A minibinder against the ribosomal processing protease Prp

A tyrosine sits in a loop of Prp, a cysteine protease from Bacillota, beside strands that carry both nonpolar side chains and several lysines. A 94-residue helical minibinder is modelled against this surface. All structures and binding outcomes here come from computation, with none measured.

Target sequence: MIKVQIKRNNKYITQIKIKGHAQFGEYGKDLVCAGVSAVATGICNTLAKKGFLEEKKCAIILKNGNIMIDVYENDEVMQVILETLVISLESFTEDYHQYIKITYEEE

Starting binder: MKELIEKGRDLLPQLLEQFVIVDDMDEELIELTMPAGRKMAKMKKLNEEGDIEKVKEEAKKERDVVLEKLDEFKDPKMKELVKEFIKTLEEIIS

A model of the two together, with the target as the first chain:
């Protein structure tokens, strides 16, 4: 099961964690894992190319089926990028709820 | 004060990179470490507002959390970076 945790503070995303998307072996799960990996990696690369890592506005760990994004200083463009990731992940739950679970936490 | 806060902020990316390099995805240590950047960003804002006592209070809290877990960092380079981070927090406190 792919597990997603989304933390917010006053509606702003402060943390996104994604786990279990690198464990292939089942036909339906393989499709969801590939889709989640592609979207999440693309978003992480976008954050890096926009300079948010260099400016120390966020931090990213991307290794072995673990994606962790932590927001240190908020930025309006960064929030749009992060919301795009959340919406993409939520879209997977509509058709593939048996393979992906999203939990929401308020800080 | 500003220089010490920025020194602490510069150490955290190096520590996070070391987690990736050694391929040690200890989630408990990562969950301890990643939020430190938010704490340092908070200290930066407090310092810009002139609230030095709150900067020191936040530094004490973070130093205590990290110091308690220091021996759990197995990699010598990670432990060295964490020790330097603790030392920087102690300089902020003093």
């Amino acid at each position: 099961m792919i597990k997603v945790q989304i933390k917010r503070n006053n509606k702003y995303i402060t943390q996104i964690k994604i786990k279990g998307h690198a464990q292939f072996g089942e036909y339906g799960k393989d499709l969801v894992c590939a889709g989640v990996s592609a979207v999440a990696t693309g978003i992480c690369n976008t954050l890096a190319k926009k300079g948010f890592l260099e400016e120390k506005k966020c931090a990213i760990i991307l290794k072995n089926g673990n994606i962790m994004i932590d927001v240190y200083e908020n930025d309006e463009v960064m929030q749009v990028i992060l919301e795009t990731l959340v919406i993409s992940l939520e879209s997977f739950t509509e058709d593939y709820h048996q393979y992906i679970k999203i939990t929401y936490e308020e800080e | 004060m500003k220089e010490l806060i920025e020194k602490g902020r510069d150490l955290l990316p190096q520590l996070l990179e070391q987690f990736v390099i050694v391929d040690d995805m200890d989630e408990e240590l990562i969950e301890l470490t990643m939020p430190a950047g938010r704490k340092m960003a908070k200290m930066k804002k407090l310092n810009e507002e002139g609230d030095i006592e709150k900067v020191k209070e936040e530094a004490k809290k973070e130093r205590d959390v990290v110091l308690e877990k220091l021996d759990e960092f197995k990699d010598p380079k990670m432990k060295e970076l964490v020790k330097e981070f603790i030392k920087t927090l102690e300089e902020i406190i003093s």

That tyrosine is target Y72, which meets binder R38 and A41 of helix 2. Along the same helix, I30 and M34 cover target I61 and M68, while E27 and E31 pair with target K19 and K17. Each mutant is compared with the parent sequence, the best design so far, and its edits are kept only if it becomes the new parent.

The L16F+V20I+E27H mutant is predicted to bind about as well as the parent sequence. In helix 1, F16 rests on target A59 and I61, which leucine only grazed, and loop residue I20 adds a backbone hydrogen bond to target K63. H27 gives up the salt bridge to target K19, so gains and losses may cancel.

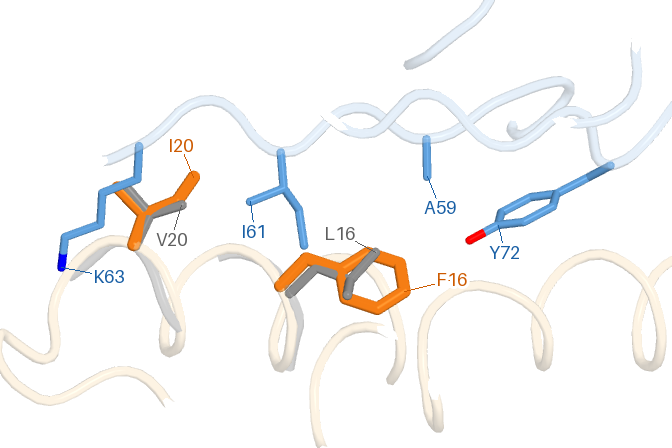
L16F and V20I are shown near target A59, I61, K63 and Y72, with old side chains gray, new ones orange and target residues blue. Throughout, dashed lines are the polar contacts of just the one model drawn; only those that persist from model to model count as bonds in the text.

D23S+G37M places the binder far below the parent in predicted binding. Loop residue D23 had a salt bridge to target K63 and a hydrogen bond to N64, while G37 in helix 2 lay just against target Y72. The mutant has no reliable bound model, but a lost charge pair or crowding of the tyrosine could be responsible.

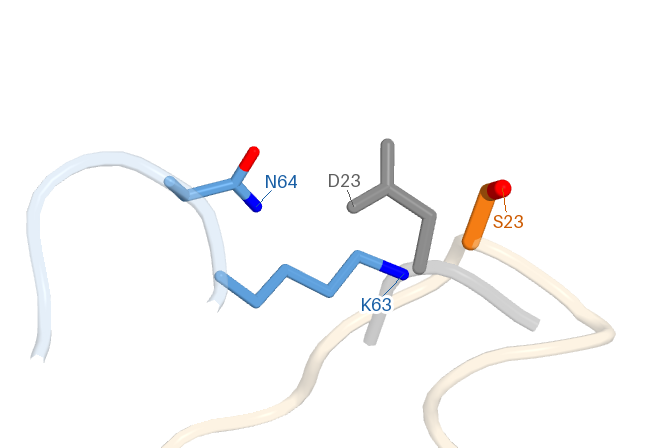
D23S is shown with target K63 and N64.

The R9Y+M25F+E31L substitutions sharply reduce predicted affinity, leaving the pose uncertain. They remove the salt bridges from binder R9 to target E73 and from binder E31 to target K17, and put a rigid ring where M25 fitted against target I61, K63 and N66. No single edit can be blamed.

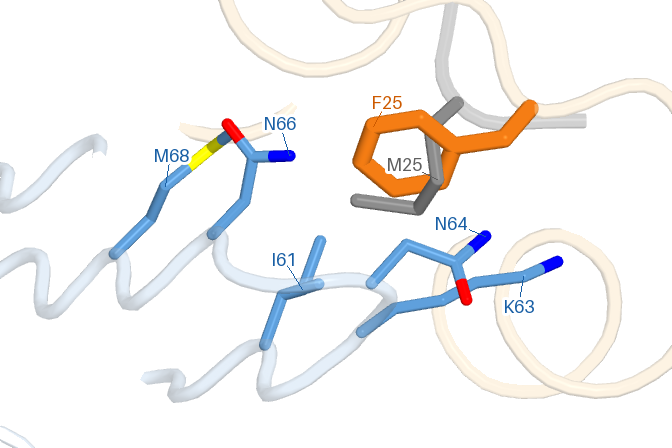
M25F is shown with target I61, K63, N66 and M68.

Predicted affinity after E27Y+E31A is roughly maintained. Both helix 2 glutamates lose their lysine partners, and binder D23 lets go of target K63 and N64. Y27 instead lies against target N66 and M68, and binder V22 and R38 gain hydrogen bonds, which may compensate. Neither glutamate appears indispensable.

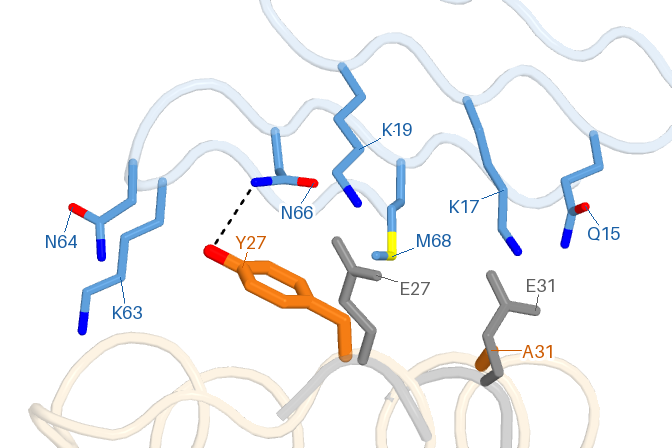
E27Y and E31A are shown with target K17, K19, N66 and M68.

The R9H+A41H mutant is expected to lose affinity, and no dependable pose emerges. Histidine lacks the reach and steady charge of R9, which hydrogen bonded to the backbone of target K56 and paired with E73. It may also be too bulky where A41 touched target Y72.

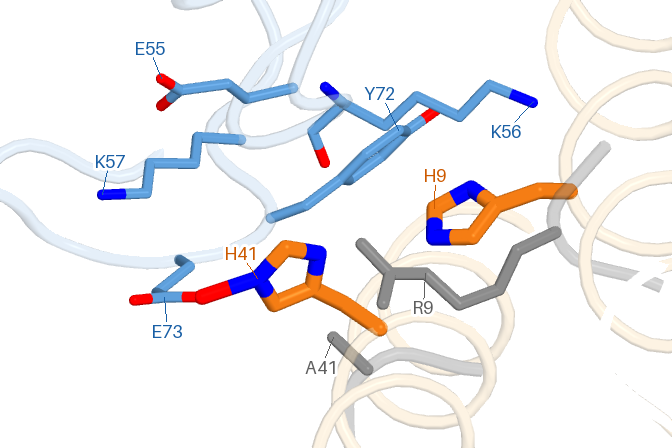
A41H and R9H are shown with target K56, Y72 and E73.

With M25L+P35E+F85Y, modelled binding is essentially unchanged. L25 keeps only target K63 of methionine's three partners, E35 skims target D70 as proline did, and position 85 in helix 4 makes no lasting target contact. The methionine's wider reach seems unnecessary.

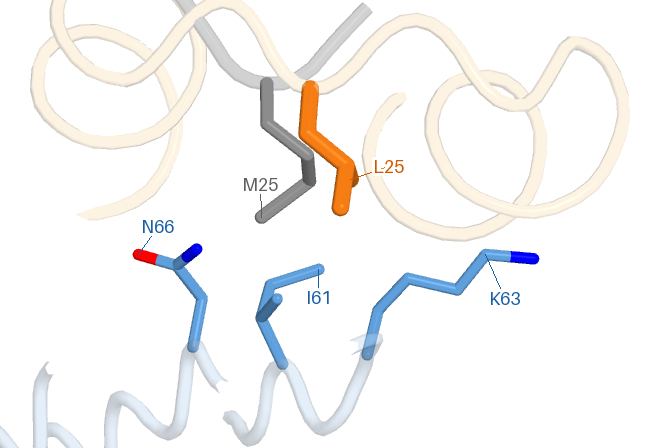
M25L is shown with target I61, K63 and N66.

D10E+M34F+G37Q is predicted to leave the binder much less able to bind. The edits lengthen the acid that paired with target K56, replace the methionine spanning target A59, I61, M68 and D70, and add a side chain beside target Y72. Without a credible pose the cause is open, though this is another setback involving G37.

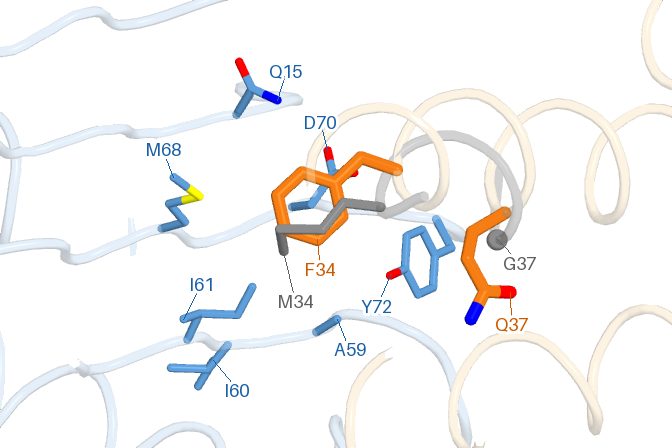
M34F and G37Q are shown with target I61, M68, D70 and Y72.

E31I+G37N+R38K falls far below the parent in computed binding, with no trustworthy pose. Binder R38 had paired with target D70, hydrogen bonded to the V71 backbone and leaned on Y72. Lysine keeps the charge but lacks the flat, multi-donor guanidinium group. The loss of G37 or E31 could matter as well.

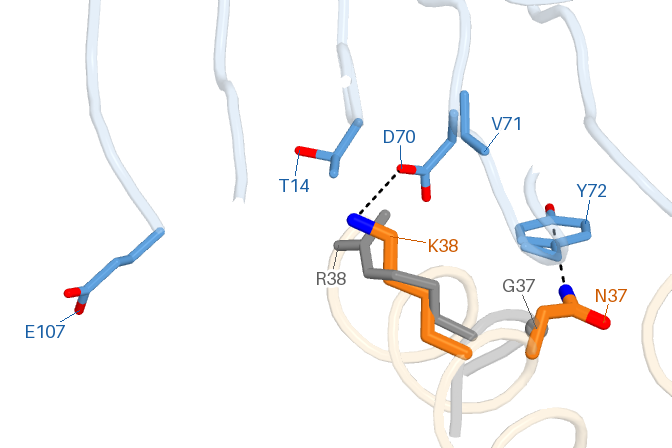
R38K and G37N are shown with target D70, V71 and Y72.

The L16I+V20E substitutions enhance predicted affinity, and this mutant becomes the parent sequence. I16 settles on target I61. E20, where valine made only glancing contact, lies along target I61 and L62 and hydrogen bonds to the L62 backbone. Binder F19 and V22 gain backbone hydrogen bonds to target K63 as D23 loses its hold. Closer pairing of the loop with the target strand plausibly explains the gain.

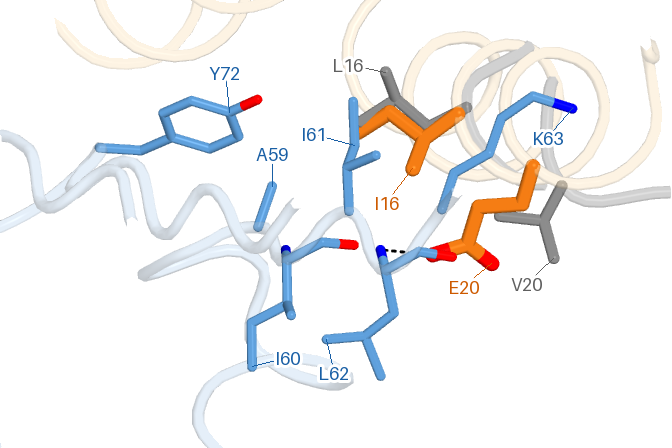
V20E and L16I are shown with target I61, L62 and K63.

Predicted affinity after E20M+D23H+E31R decreases steeply. M20 still touches target I61 but loses the hydrogen bond to L62, and H23, like the aspartate, hardly reaches target K63. R31 turns a salt bridge with target K17 into a meeting of positive charges, probably costlier than simply removing the acid.

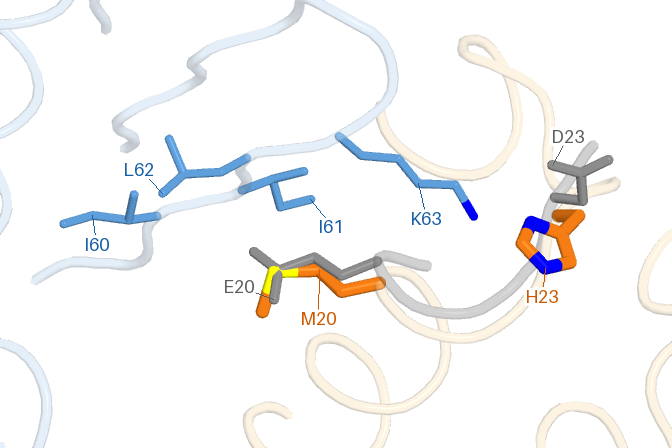
E20M and D23H are shown with target I61, L62 and K63.

The V22L+M25E mutant is expected to keep about the parent's affinity. Binder position 22 bonds to target K63 through its backbone, which leucine does as well as valine. Position 25 now only brushes that lysine, with either side chain.

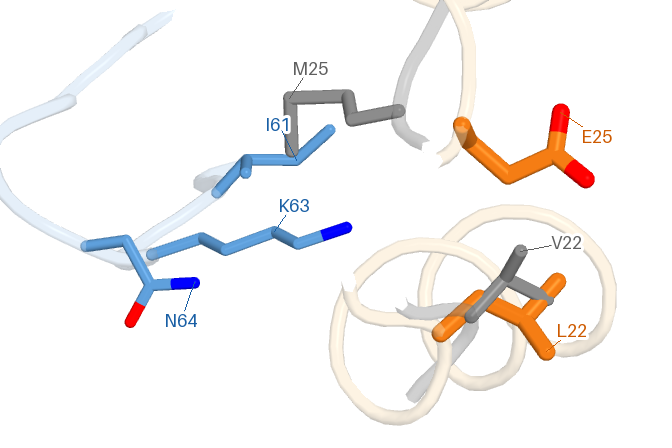
M25E and V22L are shown with target I61, K63 and N64.

With R9Y+M34W+G37A, modelled binding is greatly reduced and the pose unresolved. The arginine reaching target K56 and E73 is lost, tryptophan may be too large for the patch around target I61 and M68, and alanine adds a methyl beside target Y72. Every mutant replacing G37 has fared badly, though always with other edits.

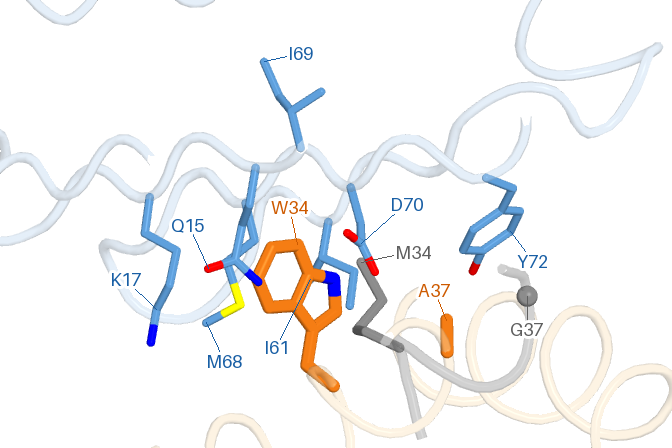
M34W and G37A are shown with target I61, M68, D70 and Y72.

M34F+M78A+S94N is predicted to leave the binder better able to bind, and all three edits pass into the parent sequence. F34 covers target Q15, I61, M68 and D70, giving up methionine's backbone hydrogen bond to Y72. Binder I30 gains contact with target I61 and K63, and R9 trades target E73 for the E55 backbone. Positions 78 and 94 have no stable target contact, so the ring is the likeliest contributor. Its earlier poor showing may reflect the accompanying D10E or G37Q.

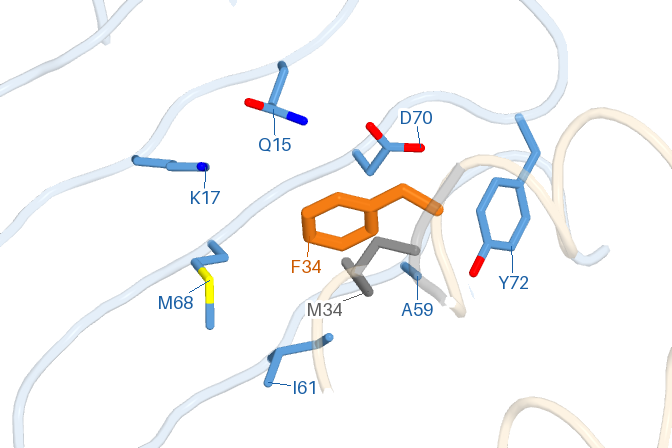
M34F is shown with target Q15, I61, M68 and D70.

F19R+E31R ranks far below the parent in predicted binding and yields no convincing pose. Binder F19 had a backbone hydrogen bond to target K63, and binder E31 a salt bridge to target K17. Two new arginines near those lysines suggest repulsion.

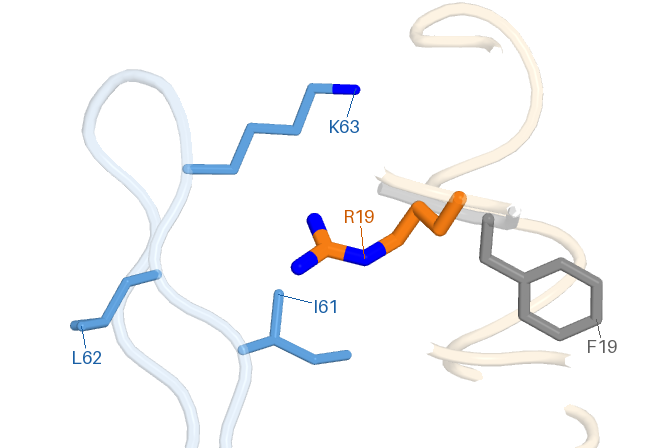
F19R is shown with target I61, L62 and K63.

The I16L+P35K+N47Y substitutions greatly enhance predicted affinity and are carried into the parent sequence. The restored L16 only grazes target A59, I61 and Y72, where isoleucine sat against I61, and K35 and Y47 in helix 2 make no persistent target contact. The loop shifts, however. Binder E20 and V22 lose their earlier hydrogen bonds, binder E17 and E20 form backbone bonds to target K63 and N64 respectively, and I21 meets target N66. The edited residues' own contacts do not explain so large a gain.

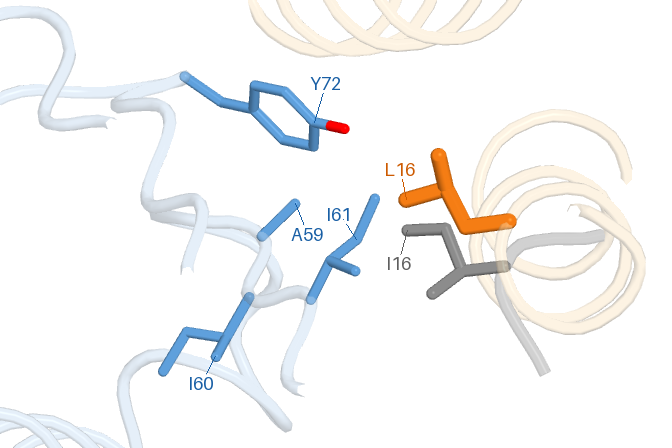
I16L is shown with target A59, I61 and Y72.

Predicted affinity after F19I+E27K+F34I decreases markedly. Binder I19 keeps the backbone bond to target K63, but K27 loses the salt bridge to target K19. I34 regains a backbone bond to target Y72 yet retains only D70 of the ring's four packing partners. Since other mutants tolerate losing E27, the uncovered nonpolar patch or the added positive charge is the likelier cause.

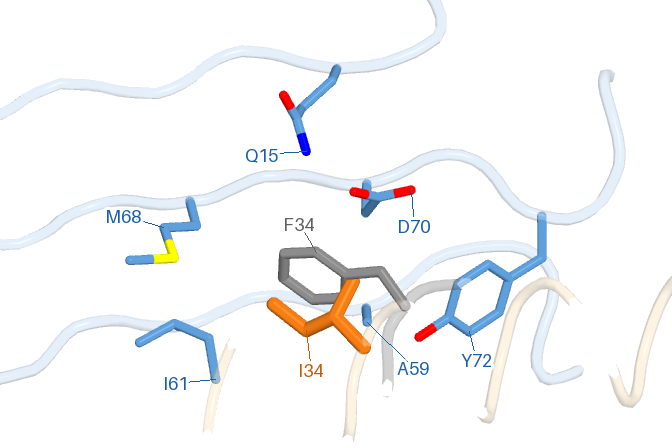
F34I is shown with target A59, I61, M68 and D70.

The best design is the I16L+P35K+N47Y mutant, predicted to bind far better than the start, with a confidently modelled interface. Its net edits are V20E+M34F+P35K+N47Y+M78A+S94N.

Final binder: MKELIEKGRDLLPQLLEQFEIVDDMDEELIELTFKAGRKMAKMKKLYEEGDIEKVKEEAKKERDVVLEKLDEFKDPKAKELVKEFIKTLEEIIN

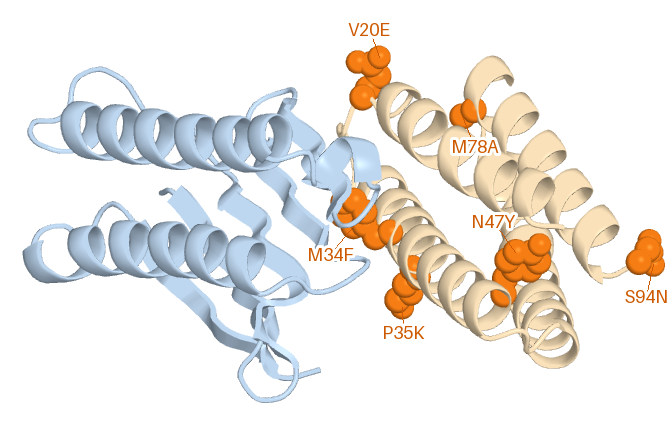
The whole final complex is shown with the target pale blue, the binder pale orange and side chains that differ from the start as orange spheres.

The predictions favor a nonpolar center, with binder I30 and F34 over target I61 and M68; methionine also serves at 34. Beside it they favor R38, which reaches target D70, E107, Y72 and the backbones of T14 and V71, with small G37 and A41 near the tyrosine. Binder R9 and D10 hold the region of target E55 and K56. The stretch from binder E17 to E20 offers backbone hydrogen bonds to target K63 and N64, while I21 covers target N66 and M68.

Facing target K17 and K19, the predictions favor acids at binder 31 and 27, although some neutral replacements are tolerated. They disfavor positive charge at binder 19, 27 and 31, tryptophan or isoleucine at 34, any side chain at 37, and loss of the arginines at 9 and 38. Each of these cautions is inferred from mutants carrying several edits.